Engineer: The target is a head-tail connector protein from an unclassified tailed phage, possibly just one domain of it.

Target sequence: MTNYTDYDFYKNIYKGDMPETDFNKVIVRASYEVQKNIFNRDIKGYEDEVQMATCSVADILLKVEQLENKKDTILSNNNLKSESVGDYSRTFDTLGIDNVNVEISNQKEKIKEKLRRYLLHTGLLYRGV

Starting nanobody: QVQLVESGGGSVQAGGSLRLSCAASGNTSSIKMMGWFRQAPGKEREGVAALHPRYRYAYYADSVKGRFTVSLDNAKNTVYLQMNSLKPEDTALYYCAAKESSFLRGLLSPSKYDYWGQGTQVTVSA

Predicted starting complex, target first:
Amino acid sequence: MTNYTDYDFYKNIYKGDMPETDFNKVIVRASYEVQKNIFNRDIKGYEDEVQMATCSVADILLKVEQLENKKDTILSNNNLKSESVGDYSRTFDTLGIDNVNVEISNQKEKIKEKLRRYLLHTGLLYRGV
Amino acid sequence: QVQLVESGGGSVQAGGSLRLSCAASGNTSSIKMMGWFRQAPGKEREGVAALHPRYRYAYYADSVKGRFTVSLDNAKNTVYLQMNSLKPEDTALYYCAAKESSFLRGLLSPSKYDYWGQGTQVTVSA
Repeated sequence: MTNYTDYDFYKNIYKGDMPETDFNKVIVRASYEVQKNIFNRDIKGYEDEVQMATCSVADILLKVEQLENKKDTILSNNNLKSESVGDYSRTFDTLGIDNVNVEISNQKEKIKEKLRRYLLHTGLLYRGV
Repeated sequence: QVQLVESGGGSVQAGGSLRLSCAASGNTSSIKMMGWFRQAPGKEREGVAALHPRYRYAYYADSVKGRFTVSLDNAKNTVYLQMNSLKPEDTALYYCAAKESSFLRGLLSPSKYDYWGQGTQVTVSA
């Protein structure tokens, strides 16, 4: 799949803050999320709107990835803090994981909001087909 | 069908200024980006400047940055290239170009542009 936008648009028009290496990590998935929601429609005439939408989704997906990495770190630290040898038990910080999971869910809900913000007026989101 | 017509070329001494115009006609609503290109004798056509009119984003080749400015008159469907502090190496045939894509990859690459004017000559004497 061809990406809907590139780093030059992200940096210079969208005015995004992520480094290019991070943008490259998320751009394919961001483009796919947009493509699904516009049902692979032809974007001719709306390239600016689709590129803006894709940039905003890319920001969200990078944040989600960072939160997933934070959760993995918490889980690794819990494994290192405890062991099971007879009377020992494992200790987990489930409150920290729960807080991270809530934030991940909030970020994913923002994807729908960003898509409507940039694309609602274009007709590309119409689901009557 | 988009037609581009350049004007404003001419001869000037080094250090002088010229303003080129590019008038667009036809199905101009399909145009998403405009560019200025130049070609000196014996050289390849090179990008000079590009404009994304909707977001007022302009990009310049390093050789002209700080000396050249692009601008747009929406009412006349006309893009301008203000060329200041001209040098003999700026001598070239200058082309206006337009593309229907708003992607920024290859902003100054001639192969990315769909429509071309016939060019206007700029000559800068030492």

Where is the site?

Analyst: It spans the target's helical residues D8, F9, N12, I13, E47, D48, E49, Q51 and M52, plus loop residues including D6, K44 and G45. Numbering is sequential, not an antibody scheme. Every structure and binding effect here is predicted, not measured.

Engineer: Take the binder's Y to W at position 57, S to E at 102 and L to F at 104. Y57 rests on target N12 and I13, S102 hydrogen-bonds to D48 and Q51, and L104 nestles against D8, F9 and I13. How does predicted affinity compare with the start?

Analyst: It falls far short, with no reliable pose. Glutamate may repel target D48, and the larger rings may crowd the site.

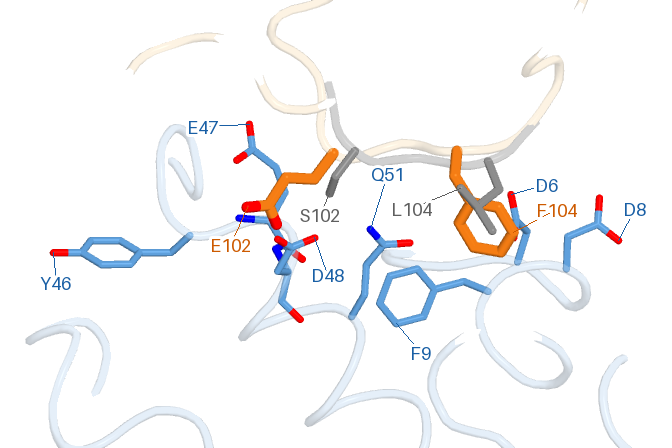
L104F and S102E overlaid on the earlier pose near target F9 and D48, with old side chains gray, new ones orange and target residues blue. Here and below, any dashes link polar atoms that lie close in one sampled model; the description keeps to bonds found in a majority of the models.

Engineer: Would H to N at 52, Y to F at 57 and A to P at 58 improve the binder? H52 touches target I13 and hydrogen-bonds to D48, Y57 lies against N12 and I13, and A58 has no steady contact.

Analyst: No, a large predicted setback, without a dependable pose. Asparagine may not replace histidine's contacts, or proline may distort CDR2.

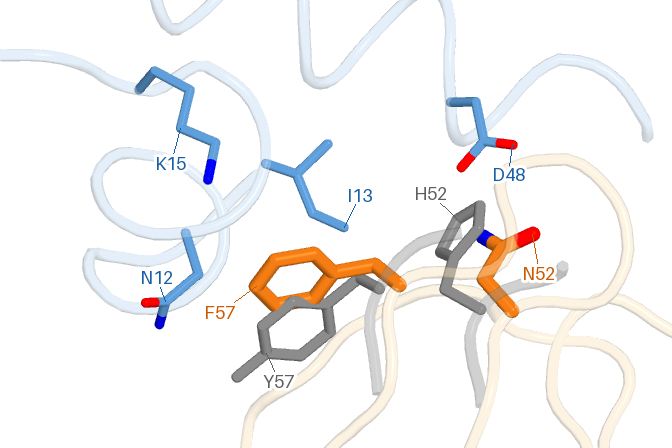
Y57F and H52N overlaid on the earlier pose near target N12, I13 and D48.

Engineer: Tell me what K to R at 32, R to G at 56 and R to K at 105 do to affinity. K32 leans on target G45, R56 has no lasting contact, and R105's backbone bonds to D6.

Analyst: They raise predicted affinity, giving the best design so far. R32 adds a hydrogen bond to target G45's backbone, which may help, though G56 stays unengaged and K105 only grazes D6.

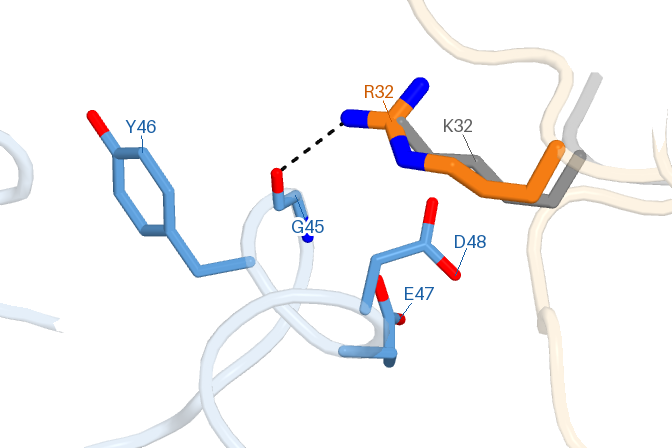
K32R beside target G45 through D48.

Engineer: Is complex formation favoured by Y to N at 55, S to A at 102 and L to T at 104? Y55 covers target I13 and D48, S102 bonds to D48 and Q51, and L104 meets D8, F9 and I13.

Analyst: Strongly disfavoured in the model, with no trustworthy pose. Losing serine's hydroxyl and much hydrophobic surface probably hurts.

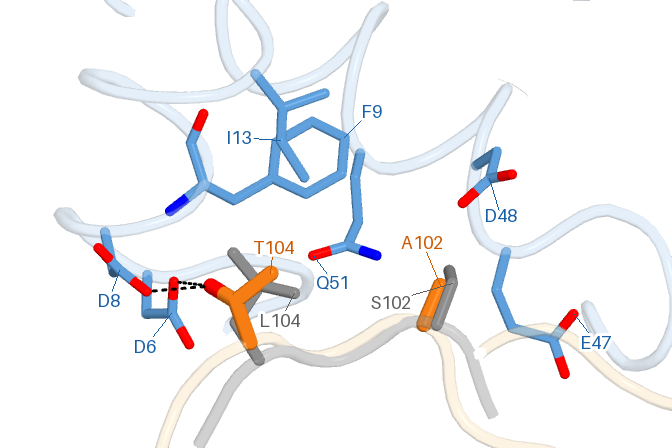
L104T and S102A near target F9, I13, D48 and Q51.

Engineer: How does a variant with R to G at 54, Y to I at 55, Y to K at 57 and S to G at 102 compare? R54 forms salt bridges with target D48 and E49, both tyrosines touch I13, and S102 bonds to D48 and Q51.

Analyst: It is predicted to fall far below the best design so far. No clear pose emerges, plausibly because charge pairing, aromatic packing and a hydroxyl disappear together.

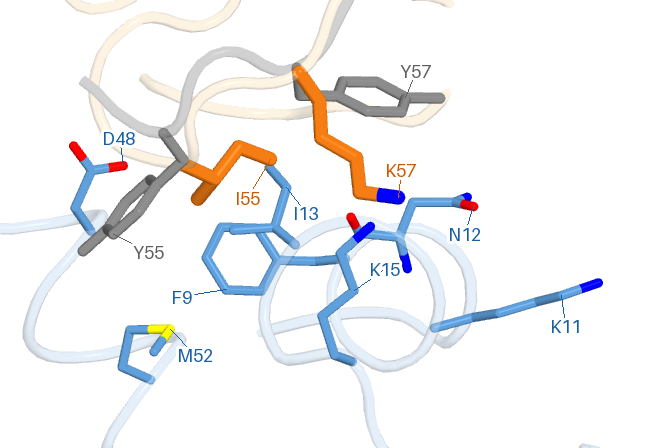
Y55I and Y57K overlaid on the earlier pose near target N12, I13 and D48.

Engineer: Would T to I at 28, Y to K at 59 and L to A at 107 be an improvement? None of the old residues steadily touches the target.

Analyst: Yes, a predicted improvement, and all are kept. K59 forms a salt bridge with target D8, while I28 and A107 remain unengaged. Binder Y57 gains a hydrogen bond to D8 and S102 a backbone bond to E47, though R32 loses its hold on G45. The new pairing with D8 is a likely contributor.

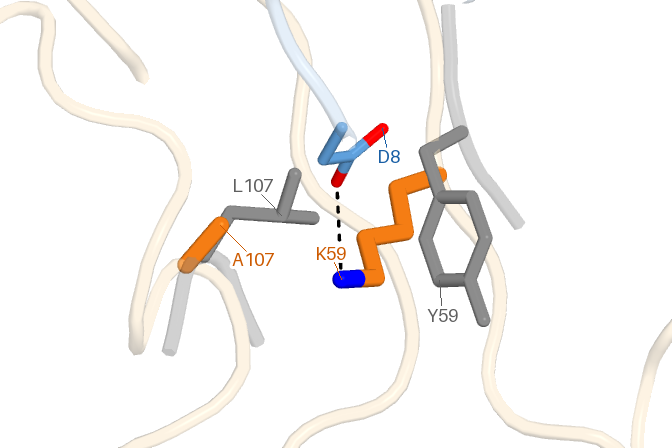
Y59K and L107A with target D8.

Engineer: What do R to N at 54, S to R at 102 and L to H at 104 do? R54 pairs with target D48 and E49, S102 bonds to E47, D48 and Q51, and L104 lies against D8, F9 and I13.

Analyst: They sharply lower predicted affinity, leaving the pose uncertain. Arginine may be too bulky at 102 despite the nearby acids, and the other changes sacrifice salt bridges and a nonpolar side chain.

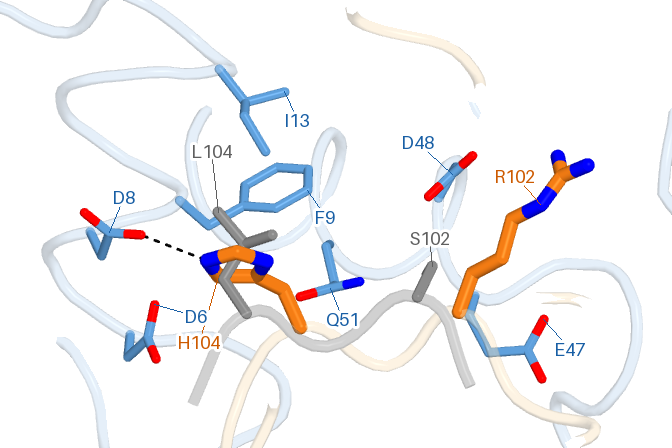
L104H and S102R near target F9, E47, D48 and Q51.

Engineer: Is binding favoured by I to T at 28, K to Y at 59 and K to R at 105? I28 is unengaged, K59 pairs with target D8, and K105's backbone bonds to D6.

Analyst: Heavily disfavoured, by prediction. R105 keeps the backbone bond, but Y59 only brushes target D8 and binder Y57 loses its bond there. That suggests the D8 contacts matter.

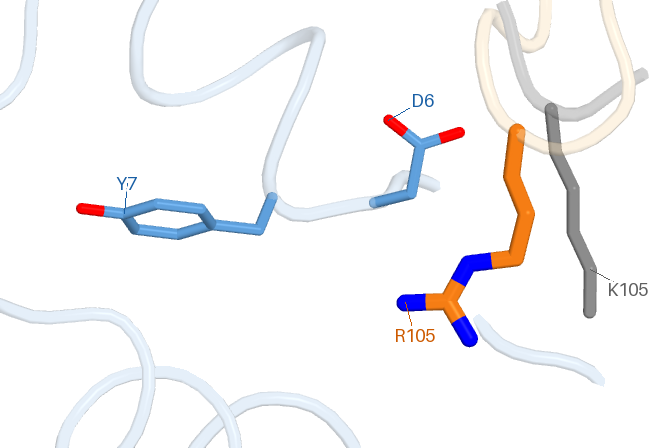
K105R beside target D6 and Y7.

Engineer: How do Y to D at 57, F to L at 103 and K to R at 105 compare? Y57 contacts target D8, N12 and I13, F103 rests on E47 and Q51, and K105 bonds to D6.

Analyst: The variant trails badly in predicted affinity and has no convincing pose. Aspartate may repel target D8, and two packing rings are gone.

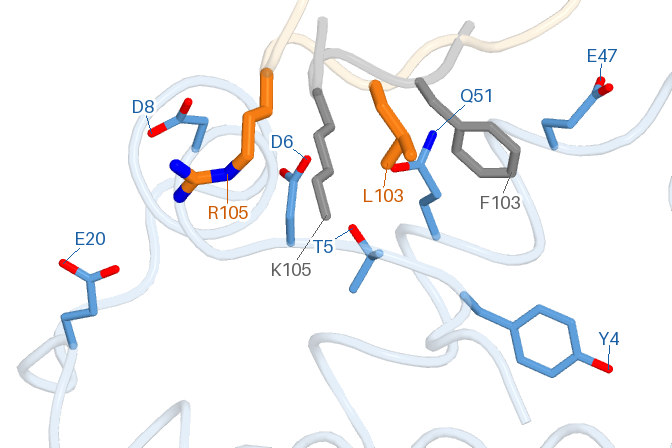
F103L and K105R near target D6, E47 and Q51.

Engineer: Would Y to D at 55, E to L at 100 and S to Y at 102 help? Y55 covers target I13 and D48, E100 pairs with K44, and S102 bonds to E47, D48 and Q51.

Analyst: No, a major predicted setback, with placement unresolved. Leucine cannot form the salt bridge, aspartate may repel target D48, and tyrosine may not fit.

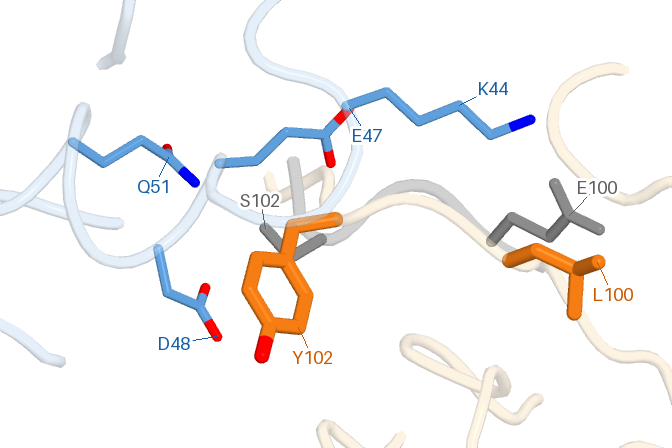
S102Y and E100L overlaid on the earlier pose near target K44, D48 and Q51.

Engineer: Tell me about R to D at 32, E to M at 100, F to T at 103 and K to I at 105. R32 grazes target G45, E100 pairs with K44, F103 rests on E47 and Q51, and K105 bonds to D6.

Analyst: Predicted affinity drops steeply. I105 keeps the backbone bond and adds packing on target D6, but D32 sits near like-charged E47, and M100 trades the K44 salt bridge for a backbone bond. T103 hardly reaches its partners, and binder S102 loses a bond to Q51. Poorer charge matching and packing probably both contribute.

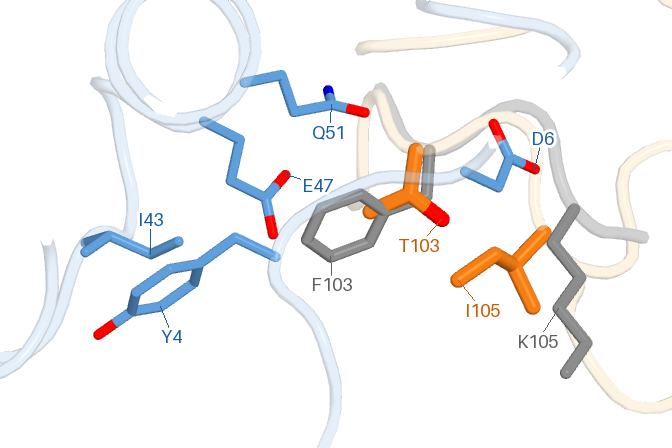
F103T and K105I near target D6, E47 and Q51.

Engineer: Is the complex favoured by Y to W at 57, F to V at 103 and L to N at 104? Y57 contacts target D8, N12 and I13, F103 meets E47 and Q51, and L104 meets D8, F9 and I13.

Analyst: Strongly disfavoured in the prediction, with no credible pose. Tryptophan lacks tyrosine's hydroxyl, and CDR3 probably loses hydrophobic packing.

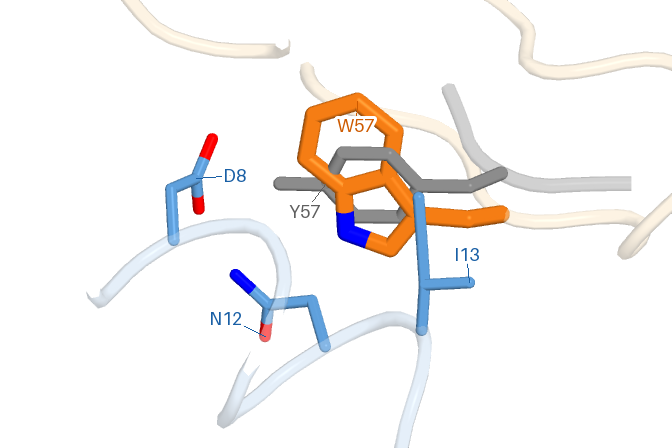
Y57W beside target D8, N12 and I13.

Engineer: How do M to I at 33, P to L at 53, K to R at 99 and K to E at 112 compare? None of these positions holds a steady target contact.

Analyst: The variant is predicted to outperform the best design so far and replaces it. The new residues make no steady contacts either, so contacts don't explain the gain.

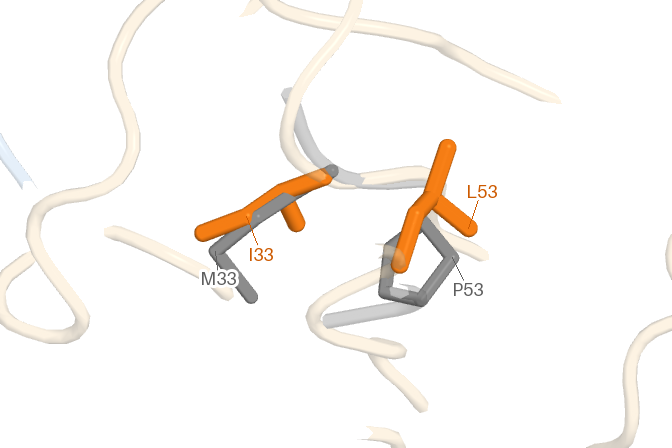
M33I and P53L, with no target residue close enough to draw.

Engineer: Would K to Y at 59, K to R at 105 and A to L at 107 improve on that? K59 pairs with target D8, K105 bonds to D6, and A107 is unengaged.

Analyst: No, a predicted setback. Y59 and L107 make no steady contact, R105 skims target T2 and D6, and binder Y57 lets go of D8. Losing D8 again looks costly, though the changes at 59 and 105 come together both times.

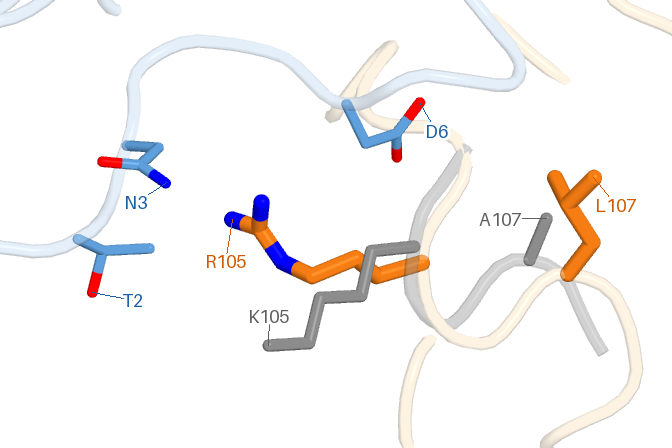
K105R and A107L near target T2, N3 and D6.

Engineer: What do H to R at 52, Y to K at 57 and S to Q at 102 do? H52 contacts target I13 and D48, Y57 contacts D8, N12 and I13, and S102 bonds to E47, D48 and Q51.

Analyst: They greatly lower predicted affinity, and no firm pose remains. Long, flexible side chains may fit poorly where rings and a compact serine sit.

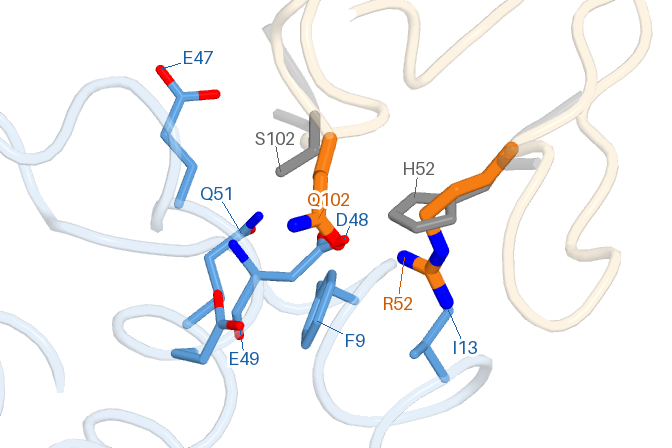
S102Q and H52R overlaid on the earlier pose near target I13, D48 and Q51.

Engineer: Is binding favoured by R to N at 32, K to R at 59, S to H at 101 and K to H at 105? R32 grazes target G45 and D48, K59 pairs with D8, S101 hydrogen-bonds to E47, and K105 bonds to D6.

Analyst: Strongly disfavoured, as modelled. R59 keeps the salt bridge, but N32, H101 and H105 make only glancing contacts, and binder S102 loses its backbone bond to target E47. The lost hydrogen bonds may explain the drop.

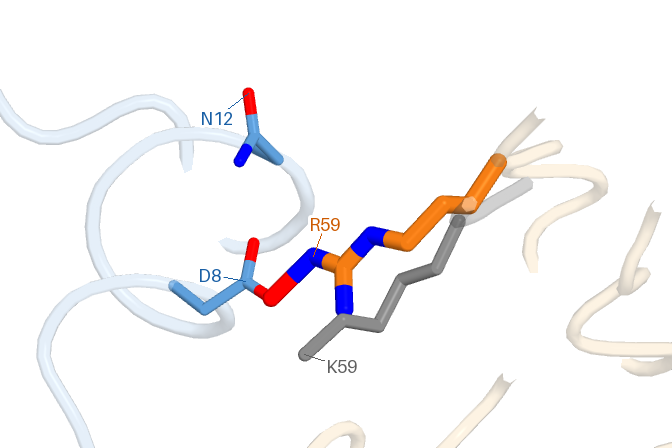
K59R beside target D8 and N12.

Engineer: Which design is best overall?

Analyst: The one accumulating the changes at 32, 56 and 105, then 28, 59 and 107, then 33, 53, 99 and 112. Its interface is confidently modelled, and it is predicted to bind far better than the start.

Final sequence: QVQLVESGGGSVQAGGSLRLSCAASGNISSIRIMGWFRQAPGKEREGVAALHLRYGYAKYADSVKGRFTVSLDNAKNTVYLQMNSLKPEDTALYYCAARESSFLKGALSPSEYDYWGQGTQVTVSA

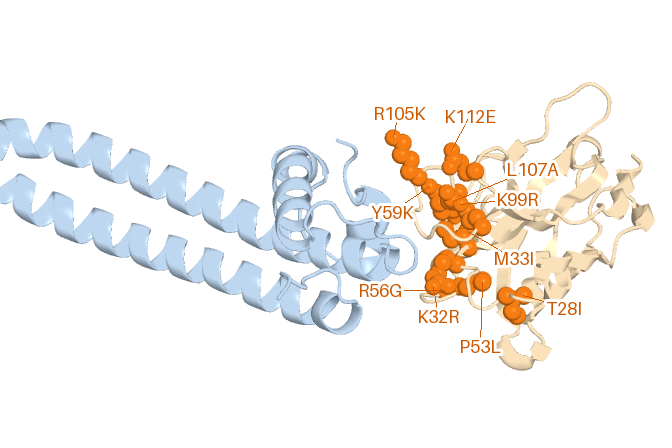
The final complex, with the target pale blue, the binder pale orange and changed side chains as orange spheres.

Engineer: What does this target want from a binder?

Analyst: The predictions favour complementary charges: binder R54 against target D48 and E49, K59 against D8, and E100 against K44. They favour rings at binder H52, Y55 and Y57 around target I13, with H52 bonding to D48 and Y57 to D8 and N12. In CDR3, they favour small hydroxyl-bearing S101 and S102 along the target's E47, D48 and Q51 patch, F103 over E47 and Q51, L104 against D8 and F9, and K105's backbone bonded to D6.

They argue against adding acids beside the target's acids, replacing binder S102, or stripping away the packing side chains. Since the changes all come in groups, each single-position preference remains an inference.